# Shaping a nanobody against a Thermococcaceae endonuclease

The target is an endonuclease from Thermococcaceae, possibly a single domain of it, and the binder is a nanobody (VHH).

Target sequence: MKVKTLTRELVTLATDLGLEAVPEYRTGDGTRIDVAVLKDGEKLLAIELENSYKWIRQRIVYNIVKASRAGFPELWIVYPFQAPSLGWIEEYAEELDVSISILKPEELKRALACF

Starting nanobody: EVQLVESGGGLVQPGGSLRLSCAASGRDGIIFQEAWFRQAPGQEREFVAGINLVTGGTLYADSVRGRFTNSRDNSKNTLYLQMNSLRAEDTAVYYCAARGRYSRGISTDPDDFDYWGQGTLVTVSS

Numbering runs sequentially along each chain rather than following an antibody scheme. All structures and outcomes here are computed, with each mutation judged by scoring a predicted interface rather than by experiment.

The starting design sits against the target's C-terminal helix and neighbouring strands. In CDR1, I30 packs against target W76, C114 and F115, and F32 against target W76 and A111. In CDR2, L53 and V54 make backbone hydrogen bonds to target R110. In CDR3, Y102 and R104 engage target E107, while R101 forms salt bridges with target E90 and E94.

Each round mutates the running best, initially this design.

## Round 1: G29K

G29, in CDR1, only grazes target C114. With lysine here, predicted binding is about unchanged, and the starting design stays. The variant has no reliable pose, so the lysine's contacts are unknown.

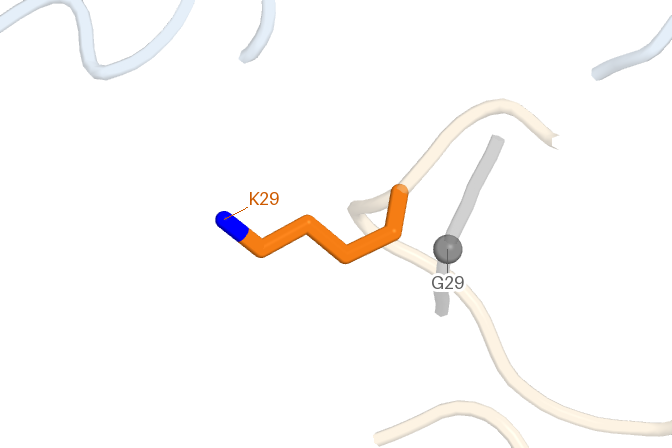
G29K, with no target residue near enough to draw; close-ups show old side chains in gray, new ones in orange and target residues in blue. These views use one predicted model apiece and draw its polar contacts as dashes; the text goes by what most predictions agree on, which may be fewer bonds.

## Round 2: Y102L

Y102 packs against target L103 and E107, hydrogen-bonds to E107 and makes a backbone hydrogen bond to target S101. The leucine variant underperforms in silico and is dropped. It cannot be placed confidently, but leucine lacks both ring and hydroxyl, so it probably cannot engage the glutamate as tyrosine does.

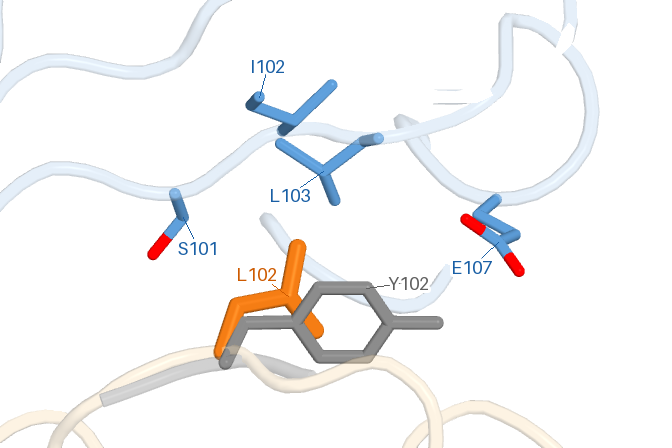
Y102L laid onto the earlier pose, with target S101, I102, L103 and E107.

## Round 3: I30P

I30 lies against target W76, C114 and F115. Proline improves predicted binding and enters the running best. It packs only on target F115, but its neighbours gain: R27 and the I31 backbone hydrogen-bond to the backbone of target C114, and F32 packs on that cysteine. Proline's restricted backbone may hold CDR1 in a shape that suits the helix end.

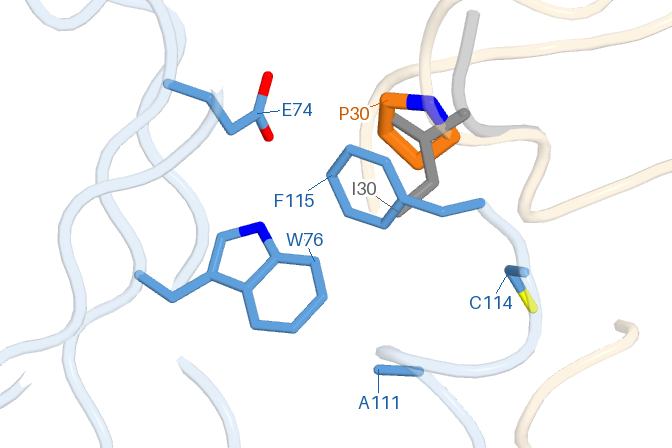
I30P, with target E74, W76, A111, C114 and F115.

## Round 4: P30D and I31R

P30 rests on target F115, and I31 shares a backbone hydrogen bond with target C114. Predicted binding is far weaker, and both mutations are discarded. No dependable pose emerges. Charges beside a largely nonpolar patch may be costly, as may losing proline, but the two mutations cannot be separated.

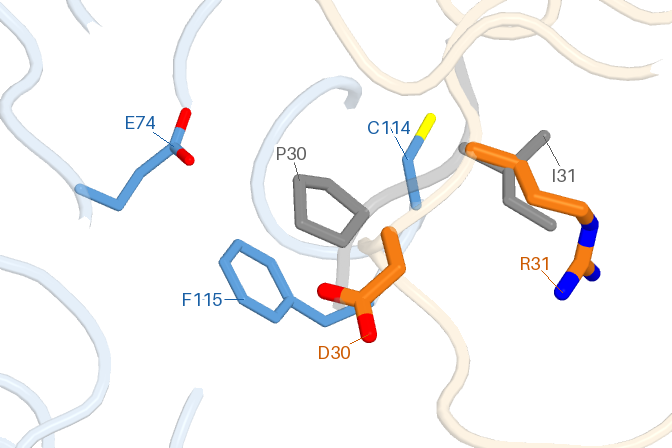
P30D and I31R laid onto the earlier pose, with target E74, C114 and F115.

## Round 5: F32Y and L53M

F32 packs against target W76, A111 and C114, while L53 now only brushes target R110 and C114. The pair is far inferior by the score and is dropped. The pose is uncertain. Tyrosine's hydroxyl might fit poorly in the nonpolar site, though methionine could also contribute.

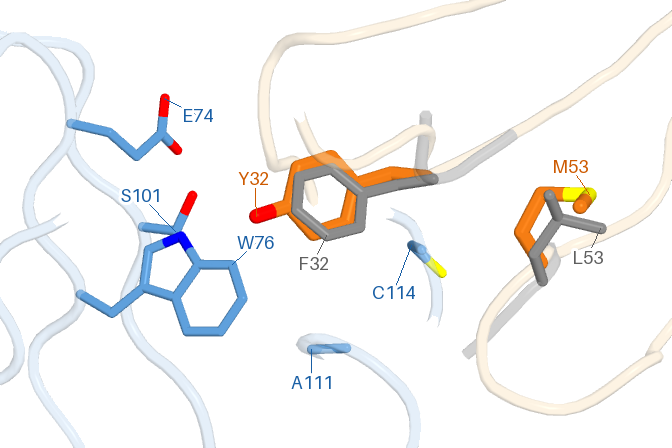
F32Y and L53M laid onto the earlier pose, with target E74, W76, S101, A111 and C114.

## Round 6: D28G and G29K

D28 has no steady target contact, and G29 lightly touches target C114 and F115. This variant outperforms the running best in silico and replaces it.

The new residues stay peripheral, G28 near target L44 and F115, and K29 near target P73, C114 and F115. P30 gains packing on target E74 and C114, while R27 loses its hydrogen bond to C114. The loop may have settled more favourably. G29K alone made little difference in round 1, but that was before P30, so neither mutation can take sole credit.

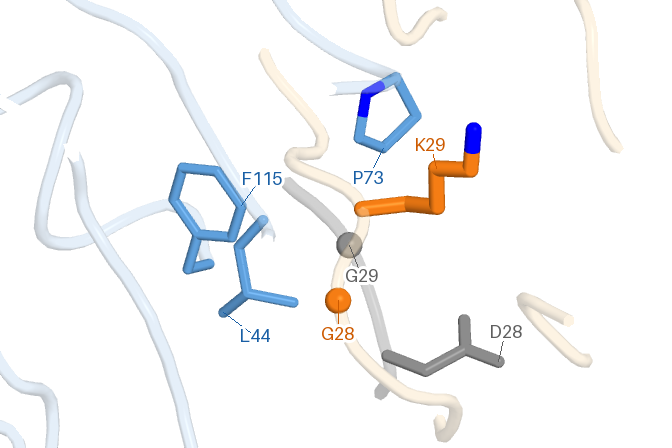
D28G and G29K, with target L44, P73 and F115.

## Round 7: F32I and G100V

F32 sits on target W76, A111 and C114, and G100 in CDR3 skims target E74 and S99. Predicted binding is greatly reduced, so neither mutation is kept. The pose is unresolved. Isoleucine may fail to replace the flat ring against the tryptophan, although valine's effect is unknown.

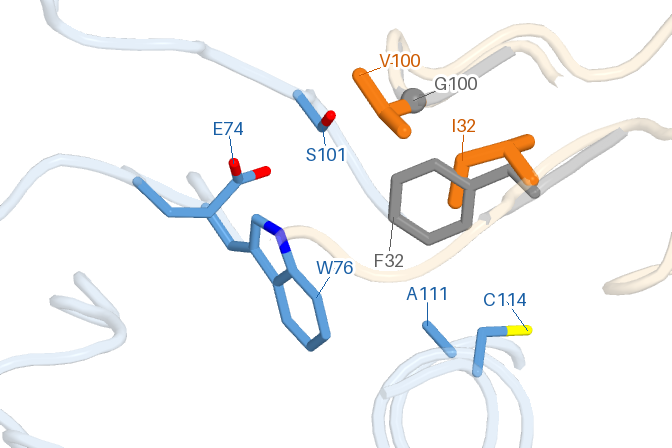
F32I and G100V laid onto the earlier pose, with target E74, W76, S101, A111 and C114.

## Round 8: T58I and G100T

T58, in CDR2, makes no lasting target contact, and G100 is just within reach of target E74 and S99. The variant is superior by the score and becomes the running best. Neither new residue touches the target steadily, so contacts do not explain the gain. Threonine resembles valine in shape, which hints that F32I was the larger problem in round 7.

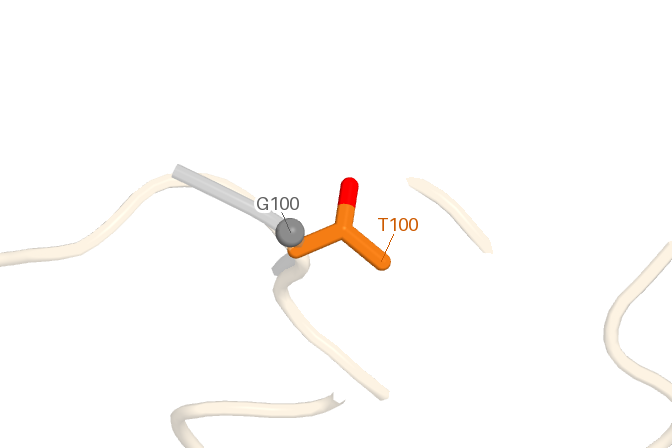
G100T, with no target residue near enough to draw.

## Round 9: F113Y

The nanobody's F113, in CDR3, has no stable contact with the target. Tyrosine leaves predicted binding essentially unchanged and is not adopted. It too stays out of the interface, and the loss of R104's packing on target K104 appears to matter little.

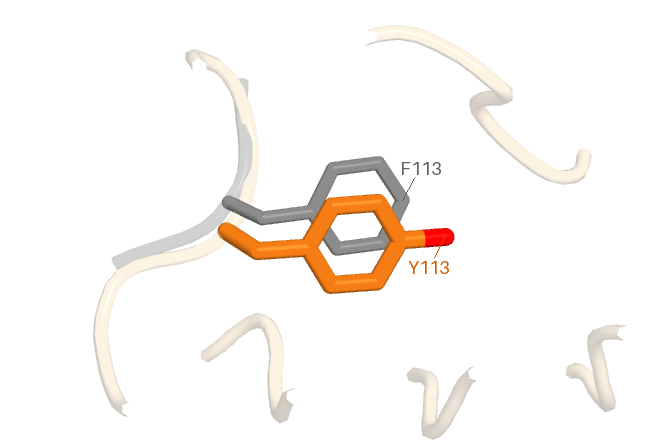
F113Y, with no target residue near enough to draw.

## Round 10: P30Q and L53E

P30 now packs against target E74, W76, C114 and F115, and L53 makes a backbone hydrogen bond to target R110. The pair underperforms badly in silico and is dropped. No trustworthy pose results. Glutamate could in principle pair with the arginine, but any such benefit is outweighed, perhaps by the loss of proline.

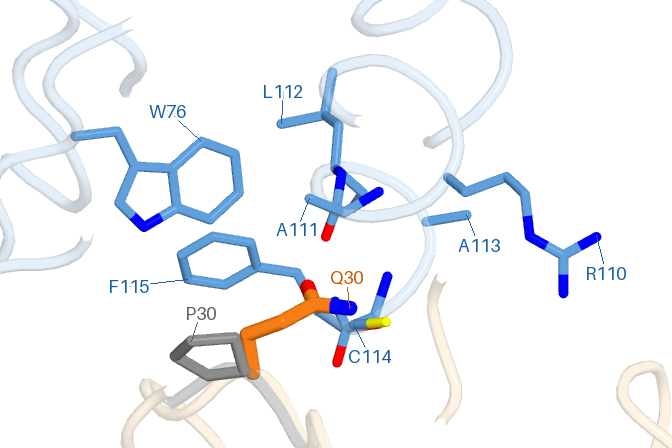
P30Q laid onto the earlier pose, with target W76 and R110 through F115.

## Round 11: V54Y and Y102L

V54 packs on target E107 and A111 and makes a backbone hydrogen bond to target R110. Y102 packs on target L103 and E107 and hydrogen-bonds to the latter. Predicted binding is much weaker, and the running best stands.

Y54 keeps valine's contacts, adding a hydrogen bond to target E107 and packing on R110. However, L102 packs only on target S101 and L103, F32 loses target W76, and R104 loses packing on target K104 and E107. Y102L was already harmful in round 2, and the bulky Y54 may also displace other loops. New contacts at one position can come with losses elsewhere.

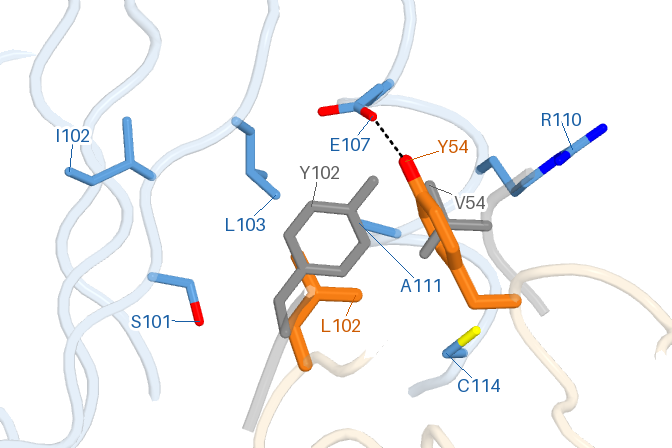
V54Y and Y102L, with target S101, I102, L103, E107, R110, A111 and C114.

## Round 12: R101Q

R101 packs against target E90 and forms a salt bridge with it. The glutamine variant is about level by the score, so arginine stays. Q101 hydrogen-bonds to the same glutamate, suggesting that a neutral polar contact suffices here.

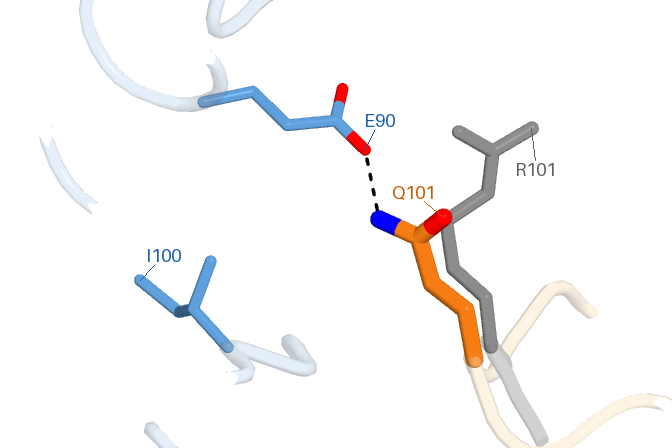
R101Q, with target E90 and I100.

## Round 13: R27Q and G56K

R27 hydrogen-bonds to the backbone of target C114 and F115 and packs on F115, while G56 barely reaches target R110. Predicted binding is reduced, and the pair is discarded. Q27 bonds to target K39 instead, and K56 packs on target R110, bringing positive charges together. Either the lost bonds to the target's tail or the repulsion could account for the decline.

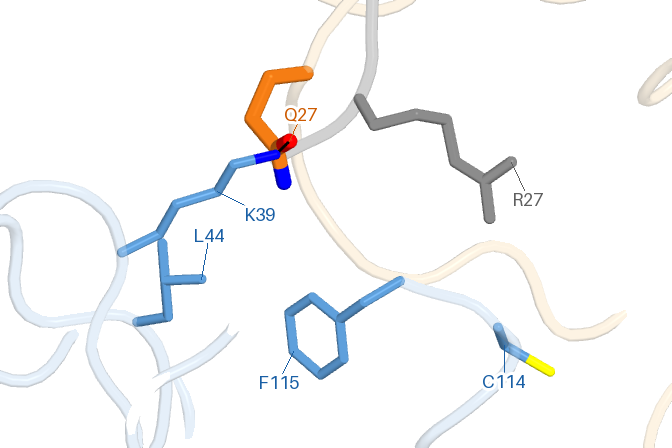
R27Q, with target K39, L44, C114 and F115.

## Round 14: G28N

G28 makes glancing contact with target L44 and F115. Asparagine performs about the same in silico and is not carried forward. It touches the same residues just as lightly, and R104 loses its packing on target K104. Glycine's flexibility seems unnecessary here.

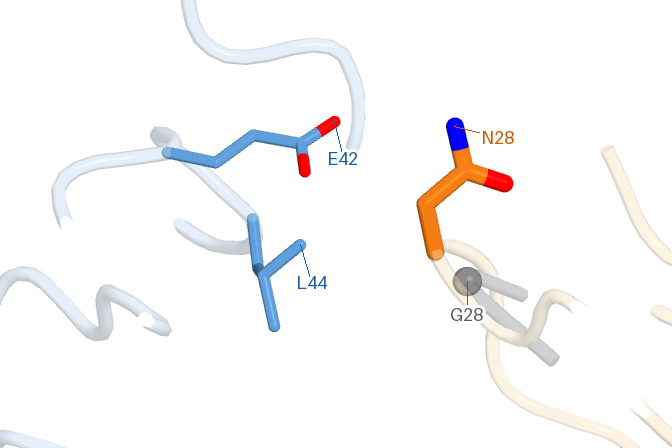
G28N, with target E42 and L44.

## Round 15: F32Q

F32 covers target W76, A111 and C114. With glutamine, predicted binding is far weaker, so phenylalanine remains. Although the pose is uncertain, this single mutation shows that position 32 matters in its own right. A flexible amide is probably a poor substitute for a ring on this nonpolar surface.

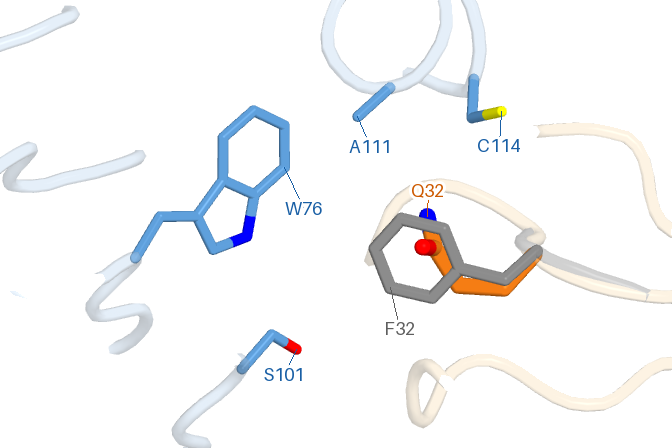
F32Q laid onto the earlier pose, with target W76, S101, A111 and C114.

## Round 16: P30L and V54W

P30 contacts target E74, W76, C114 and F115. V54 lies on target E107 and A111, with a backbone hydrogen bond to R110. The variant is greatly inferior by the score and is dropped. It has no reliable pose. Leucine lacks proline's constraint and tryptophan may crowd the helix, and either could be responsible.

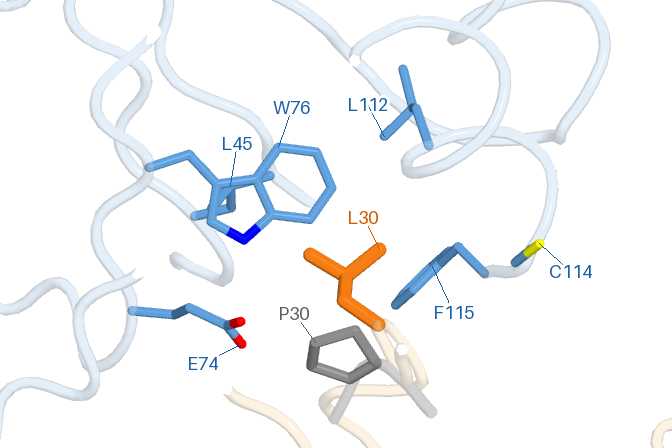
P30L, with target L45, E74, W76, L112, C114 and F115.

## Round 17: L53Y

L53 engages target R110 through a backbone hydrogen bond. Tyrosine gives stronger predicted binding and joins the running best. Y53 makes the same bond and no new steady contact, so the interface offers no clear explanation. The ring might support the loop's shape.

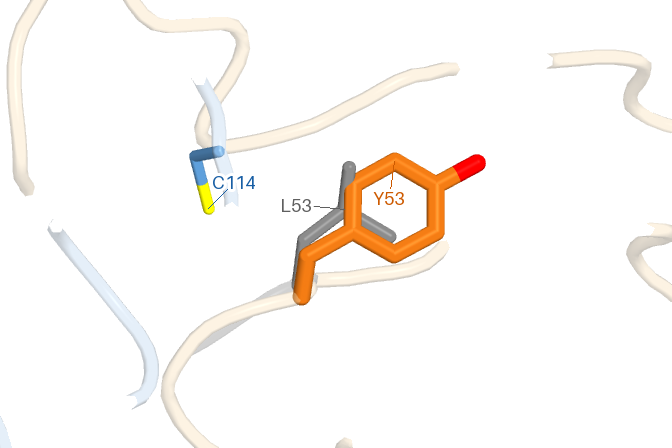
L53Y, with target C114.

## Round 18: P30S and V54G

P30 nestles against target E74, W76, C114 and F115, while V54 packs on target E107 and A111 and bonds to R110 through the backbone. Predicted binding is sharply reduced, and neither mutation is kept. The pose is undetermined, but both changes remove nonpolar surface and likely loosen their loops.

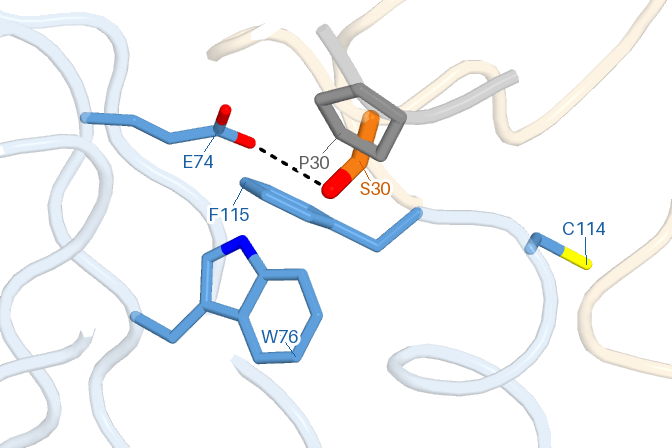
P30S, with target E74, W76, C114 and F115.

## What this target wants from a binder

The best design overall comes from round 17 and carries D28G, G29K, I30P, L53Y, T58I and G100T. It far outperforms the starting design in silico, and its interface is predicted with confidence.

Final nanobody: EVQLVESGGGLVQPGGSLRLSCAASGRGKPIFQEAWFRQAPGQEREFVAGINYVTGGILYADSVRGRFTNSRDNSKNTLYLQMNSLRAEDTAVYYCAARTRYSRGISTDPDDFDYWGQGTLVTVSS

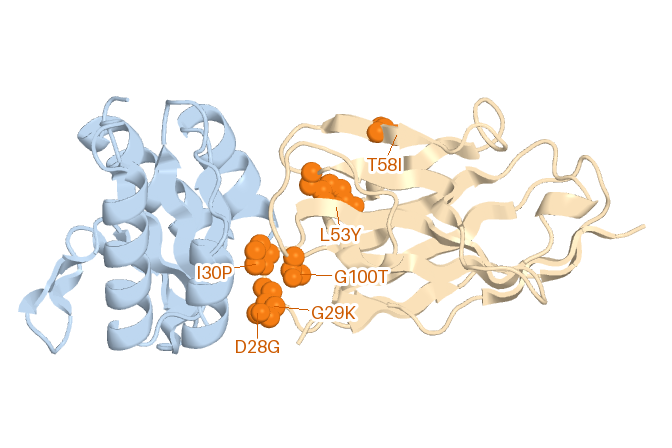
The final complex, with the target in pale blue, the nanobody in pale orange and side chains that differ from the start as orange spheres.

The predictions favor a nonpolar CDR1 core against target W76, A111, C114 and F115, with proline at 30 and phenylalanine at 32. Beside these, R27 and the I31 backbone hydrogen-bond to the target's terminal backbone. Every variant replacing P30 or F32 fares far worse, although only F32Q isolates the effect.

Along the helix, the predictions favor tyrosine at 53 and a compact valine at 54, both making backbone hydrogen bonds to target R110. Target E107 is served by the ring and hydroxyl of Y102 and a salt bridge from R104. Nanobody positions 28, 101 and 113 tolerate the substitutions tried.

The predictions argue against a polar side chain at 32 and against leucine at 102. More tentatively, since these mutations came in pairs, they disfavor losing proline at 30, a much larger or smaller residue at 54, giving up R27, and adding positive charge beside target R110.